Editing a minibinder against magnesium-dependent phosphatase-1

The target was magnesium-dependent phosphatase-1: MRRALMMSKPKFIVFDLDCTMWPWHLDMSDPPFRKARDGKIVDRLGHKVKGFPDVPQILKTLKSDGYIIGAASRTTELEAGHQLLDLLGWDEYISFREIYPGQKMTHFKALQKSTGIAFKDMLFFDDEYRNIRDVSKLGVTCFYCQDGMSNEVLKKGFALFSKNNS

The starting binder was: SQEEIKERFEELQDQRRAVVKQLKAIKARKPRTPEDLARAAELFRELAPIFAEMYELMEKMGGGQKLDAQMEIVERMAREIFQ

Predicted structure:
């Protein structure tokens, strides 16, 4: 009974960005981004952008609970990706970023080097199956979130991590 | 198989990215020539079957609303180019 309540928890939680933390791809936006007068974030043409509804609270709760958080993105929009994270105020929560094109295994090898955290202690969320397939080969617990992040997806990802590390 | 469906969907997203990249380049030109507008029209025609197949695959995967957002952006792009 008490051993089940001491289920394994990840040391490092990594999020993809496009269609995982916000419901579009950066390549379809018109950077640079800025804060409009109403406090909303817009691209250069005035189109409003924001993350999925649950994401701000997810990041806040994970940080409050002591989790280390990273981002891994294959986007070609490197500067726009960094800028959007900063404007959304997510730089407060996301301590490690790997944002550049290429196979996502490269991103994770860099994240392991910078954090010192073993792959088996990582939990990863991504909406693309090819990234799940590739990154899981490193021993990272990967949760496929086809429709992006939500409280339900987060709960399922933690359950998968516990199963893989029990 | 579910893996084949997901893989095909992601291949179509790569095709969509390539077409959208060309459309963004045309949108950035000012003024746009008649040749630019003709090329944009061709590129939008290329997107139609890509999105149609992506919607079919998304339904098989039990997917949600993420394609609606992409389609909305493509429709907005067309308005901005042809206005």
């Amino acid at each position: 009974m008490r051993r089940a309540l001491m289920m394994s928890k990840p040391k490092f939680i990594v999020f993809d960005l496009d269609c995982t933390m916000w419901p579009w791809h950066l390549d379809m936006s018109d950077p640079p981004f800025r804060k409009a007068r109403d406090g909303k974030i817009v691209d250069r043409l005035g189109h409003k952008v924001k993350g999925f509804p649950d994401v701000p609270q997810i990041l806040k709760t994970l940080k409050s609970d002591g989790y280390i958080i990273g981002a891994a993105s294959r986007t070609t929009e490197l500067e726009a990706g960094h800028q959007l994270l900063d404007l959304l105020g997510w730089d407060e929560y996301i301590s490690f970023r790997e944002i550049y094109p290429g196979q996502k295994m490269t991103h994770f090898k860099a994240l392991q080097k910078s954090t010192g955290i073993a792959f088996k202690d990582m939990l990863f969320f991504d909406d693309e199956y090819r990234n799940i397939r590739d990154v899981s080969k490193l021993g990272v617990t990967c949760f496929y979130c086809q429709d992006g992040m939500s409280n339900e997806v987060l709960k399922k990802g933690f359950a998968l991590f516990s199963k893989n590390n029990s | 198989s579910q893996e084949e469906i997901k893989e095909r969907f992601e291949e179509l997203q790569d095709q969509r990215r390539a077409v959208v990249k060309q459309l963004k380049a045309i949108k950035a030109r000012k003024p746009r020539t008649p040749e630019d507008l003709a090329r944009a029209a061709e590129l939008f025609r290329e997107l139609a079957p890509i999105f149609a197949e992506m919607y079919e695959l998304m339904e098989k995967m039990g997917g949600g609303q993420k394609l609606d957002a992409q389609m909305e952006i493509v429709e907005r792009m067309a308005r901005e180019i042809f206005q």

All structures and binding effects described here were predicted by computer, and none was measured.

Step 1. With Glu10Arg and Gln70Gly, the binder's predicted affinity fell sharply. Glu10, in its first helix, had rested against the target's Glu128 and Tyr129 and hydrogen-bonded to the backbone of Tyr129 and Arg130. Gln70, in its third helix, had engaged target His25 and Met28. The variant could not be placed reliably, so neither edit could be singled out. The starting design remained the incumbent, the best so far.

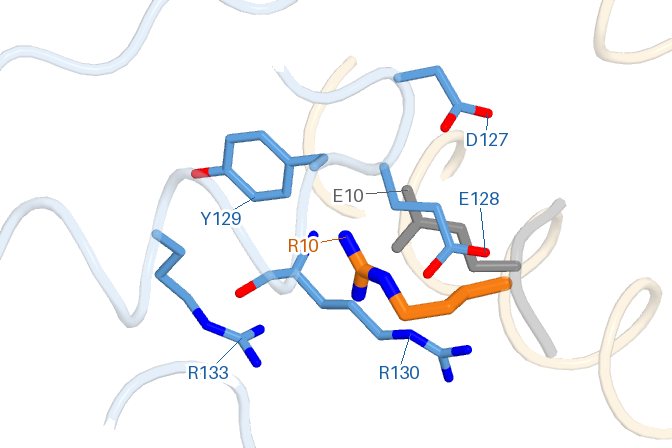
Glu10Arg is overlaid on the earlier pose near target Glu128, Tyr129 and Arg130, with the old side chain gray, the new one orange and target residues blue. Throughout, dashed lines are the polar contacts of just the one model drawn; only those that persist from model to model count as bonds in the text.

Step 2. Modelled binding after Glu10Asn alone was worse than the incumbent's. Asparagine kept the hydrogen bond to the target's Arg130 backbone but lost hold of Glu128 and Tyr129. Backbone NH groups welcome a negative charge, so a neutral amide probably suited this site less well. The edit was dropped.

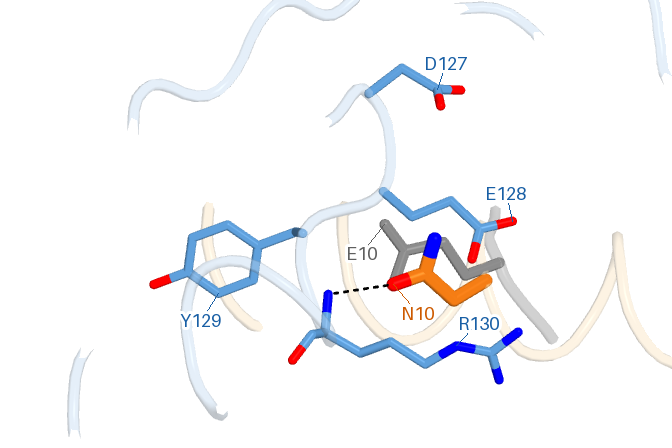
Glu10Asn is shown with target residues Asp127 through Arg130.

Step 3. Next came Asp14Gln and Gly63Tyr, which lowered the predicted affinity. Binder position 14, in the first helix, lost its salt bridge to target Arg130, and Glu10 slipped off target Tyr129. In the binder's loop, Tyr63 only grazed target Gln146 and Asp147, as glycine had. The missing charge pair was a plausible cause, and neither edit was kept.

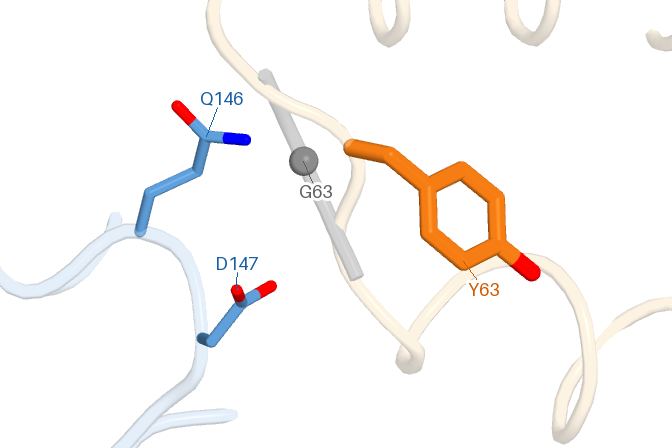
Gly63Tyr is shown beside target Gln146 and Asp147.

Step 4. The variant with Lys6Glu and Glu80Asn was predicted to be strongly destabilized in its binding. In the first helix, Glu6 still lay against target Tyr129 and Tyr144, and added a hydrogen bond to the latter. In the third, Asn80 escaped an unfavorable approach to target Asp30 but lost the hydrogen bond to His47. These changes did not readily explain so large a loss. The incumbent stayed.

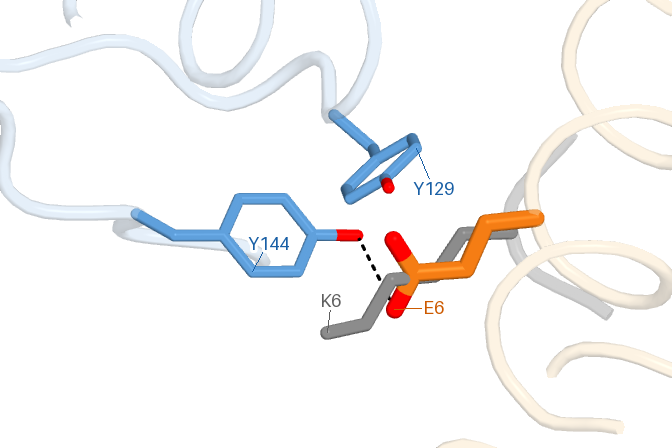
Lys6Glu is shown with target Tyr129 and Tyr144.

Step 5. Computationally, the binder carrying Glu10Lys and Met58Ala bound less favorably than the incumbent. Lys10 made a salt bridge to target Glu128 but gave up the backbone hydrogen bonds, while the binder's Asp14 and Arg16 lost their bridges to Arg130 and Asp27. Position 58, in the second helix, only brushed target Gln146 either way. The new charge pair seemed a poor trade, and both edits were discarded.

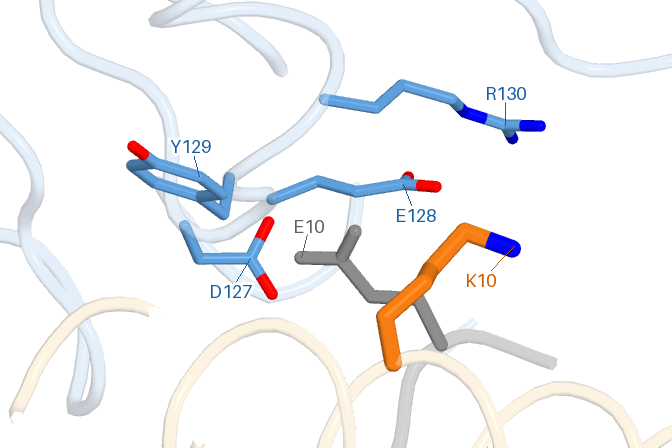
Glu10Lys is shown with target residues Asp127 through Arg130.

Step 6. With Lys6Gln and Gln70Leu, the computed affinity dropped steeply. Gln6 kept both target tyrosines and hydrogen-bonded to Tyr144. Leu70 still met target Met28 but could not hydrogen-bond to His25. Losing Lys6's positive charge would also fit step 4, and losing Gln70's polar tip would also fit step 1, so the cause stayed open. Neither edit was retained.

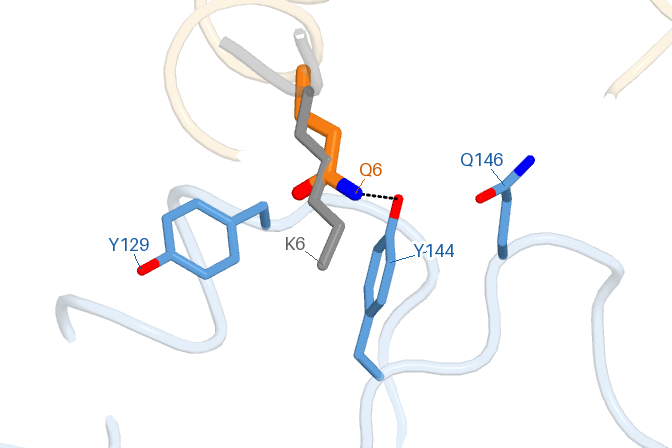
Lys6Gln is shown among target Tyr129, Tyr144 and Gln146.

Step 7. Predicted binding after Met58Ile and Gly64Leu was on par with the incumbent's. Both old residues had only skimmed the target near Gln146, and neither replacement made a lasting contact. Hydrophobic side chains presumably offered little without a surface to cover. The incumbent stood.

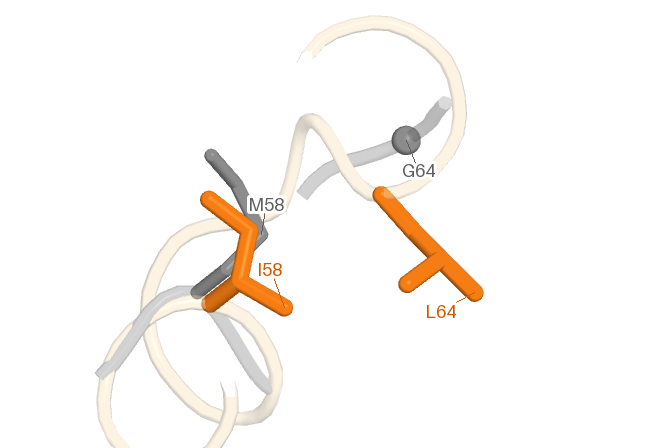
Gly64Leu and Met58Ile are shown with the old binder overlaid on the new pose and no target residue near enough to draw.

Step 8. Then came Lys24Arg, which neither raised nor lowered the expected affinity appreciably. This first-helix lysine had hydrogen-bonded to the backbone of target Asp27 and Ser29. Arginine kept the first bond, lost the second and formed a salt bridge with target Glu77, apparently an even exchange. Lysine stayed.

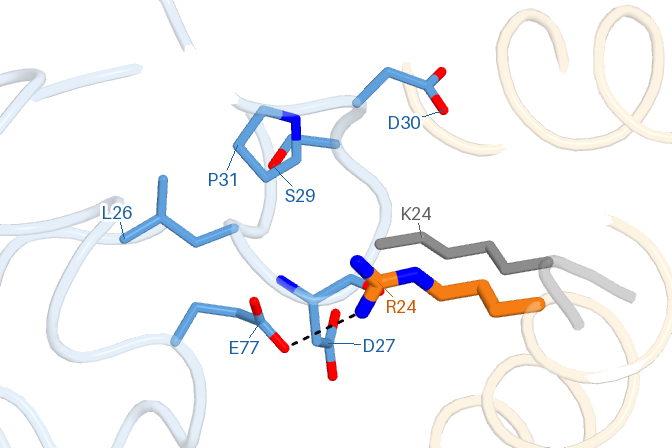
Lys24Arg is shown near target Asp27, Ser29, Asp30 and Glu77.

Step 9. The combination of Asp14Thr and Met61Ile was destabilizing for modelled binding. Thr14 lost the salt bridge to target Arg130, and Ile61, in the second helix, lost the backbone hydrogen bond to target Gln146. Either could have been responsible, although the first echoed step 3. Both were set aside.

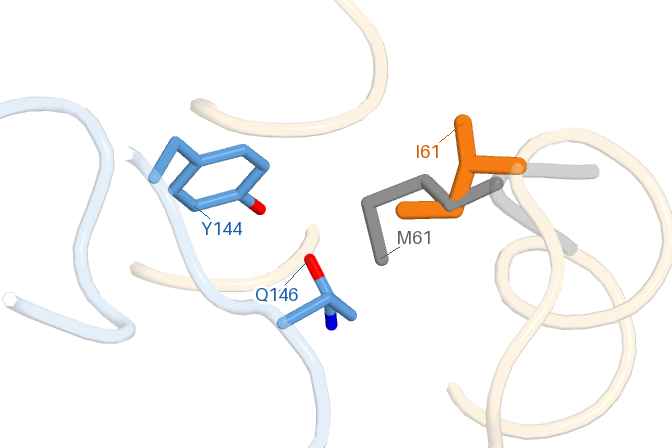
Met61Ile is shown beside target Tyr144 and Gln146.

Step 10. In the calculations, the binder carrying Glu10Asn and Val20Ala bound comparably to the incumbent. Asn10 merely leaned on target Arg130, while Ala20, in the first helix, still reached target Met28. Since Glu10Asn alone had done worse, alanine may have compensated, but the contacts did not show how. The incumbent was unchanged.

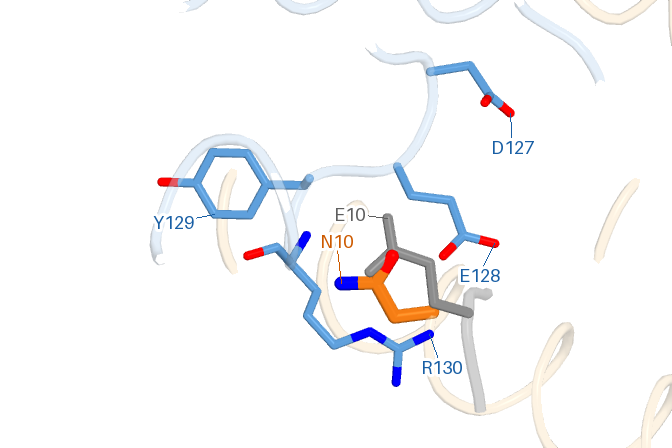
Glu10Asn is shown with target Asp127, Glu128, Tyr129 and Arg130.

Step 11. With Glu3Leu, the predicted affinity stayed about where it was. Near the start of the binder's first helix, leucine lay against target Tyr129 as glutamate had, suggesting that this contact did not need a charge. The edit was not adopted.

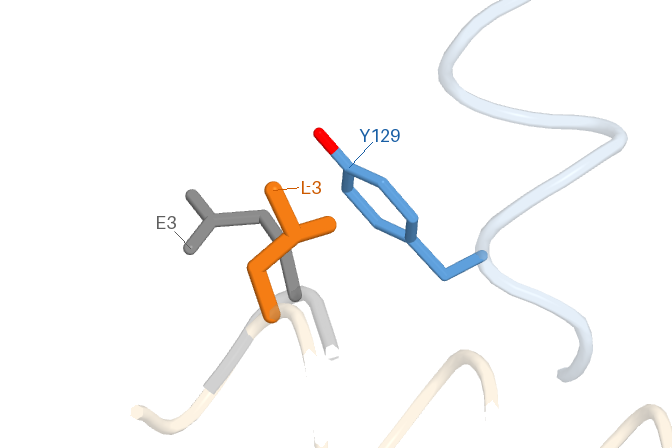
Glu3Leu is shown against target Tyr129.

Step 12. Computed binding after Glu3His and Arg76Met was level with the incumbent's. His3 added a hydrogen bond to target Tyr129. Met76, in the third helix, stayed against target His47 but lost arginine's hydrogen bond. The effects may have cancelled or both been small, and neither edit went forward.

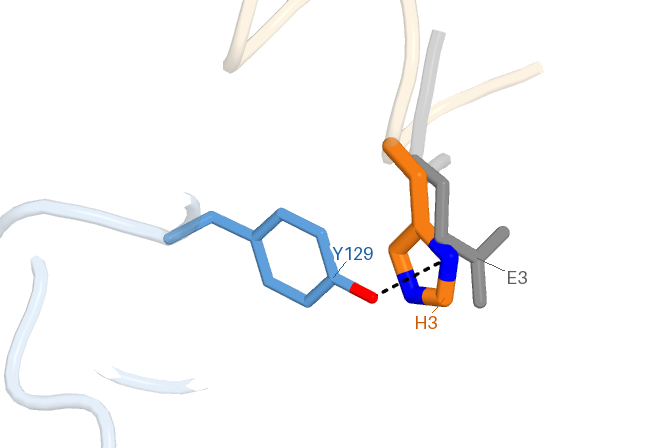
Glu3His is shown beside target Tyr129.

Step 13. Next were Arg16Met and Met61Leu, which greatly raised the predicted affinity. Met16, in the first helix, gave up a salt bridge to target Asp27 but kept contact with Met28, a natural partner for a nonpolar chain. Leu61 preserved the backbone hydrogen bond to target Gln146, and nearby binder Gln65 gained contacts with Phe52 and Asp147. The binder's Arg17 and Gln70 lost their hydrogen bonds to target His25, and Arg17 also lost its bridge to Glu128. A better overall fit may have outweighed those losses, though neither edit could be credited alone. This variant became the incumbent.

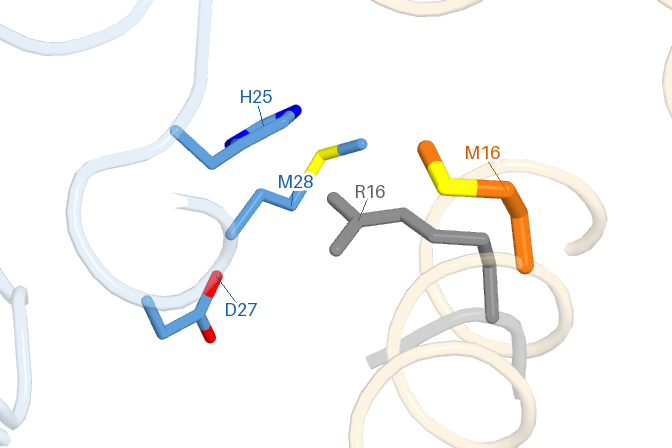
Arg16Met is shown with target His25, Asp27 and Met28.

Step 14. Against that new incumbent, Asp14Ser with Lys66Leu was predicted to destabilize binding. Ser14 no longer held target Arg130. Leu66, in the third helix, kept contact with target Cys19 and Pro23 but lost lysine's salt bridge to Asp127 and its hydrogen bond to the Gln146 backbone. Removing these charge pairs probably hurt, and both edits were dropped.

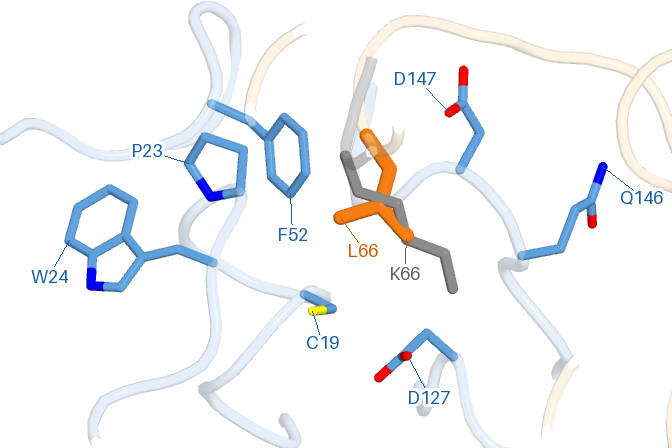
Lys66Leu is shown among target Cys19, Pro23, Asp127, Gln146 and Asp147.

Step 15. Computationally, the binder carrying Glu10Asp bound more favorably than the incumbent. Aspartate kept the packing and the hydrogen bonds to the target's Tyr129 and Arg130 backbone, despite sitting near the negative Glu128. Elsewhere, binder Glu7 settled against Tyr129 and Gln70 bonded to the backbone of target Pro23. The shorter acid may have seated the helix better, and it was kept.

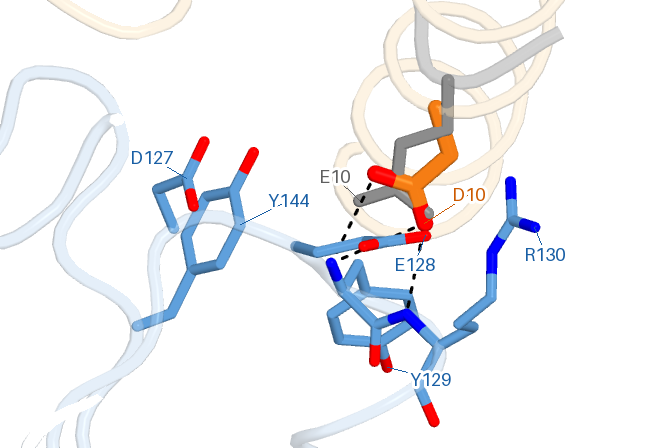
Glu10Asp is shown with target residues Asp127 through Arg130 and Tyr144.

The best design thus carried Glu10Asp, Arg16Met and Met61Leu. It had a confidently modelled interface and was predicted to bind far better than the start.

Its sequence was: SQEEIKERFDELQDQMRAVVKQLKAIKARKPRTPEDLARAAELFRELAPIFAEMYELMEKLGGGQKLDAQMEIVERMAREIFQ

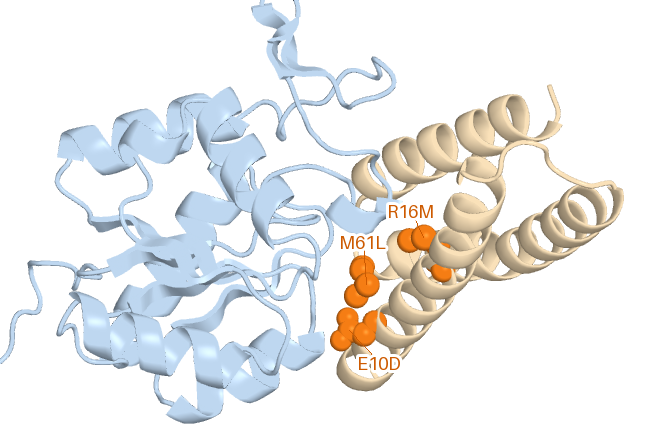
The final complex is shown with the target pale blue, the binder pale orange and the changed side chains as orange spheres.

For this target, the predictions favored an acid at binder position 10, preferably aspartate, facing the backbone of target Tyr129 and Arg130. They also favored methionine at 16, against target Met28, together with leucine at 61, beside target Gln146. On evidence from paired edits only, they favored keeping the binder's Asp14 for Arg130, Lys66 for Asp127, Lys6 against Tyr129 and Tyr144, Glu80 for His47, and Gln70 near Pro23, Trp24 and Met28.

Binder positions 3 and 24 tolerated the replacements tried, and hydrophobic edits at 58 and 64 brought no predicted gain. The changes to avoid were a positive residue at 10, a neutral one at 14, and the removal of Lys6 or Gln70, one or the other of which was missing in each of the largest predicted losses.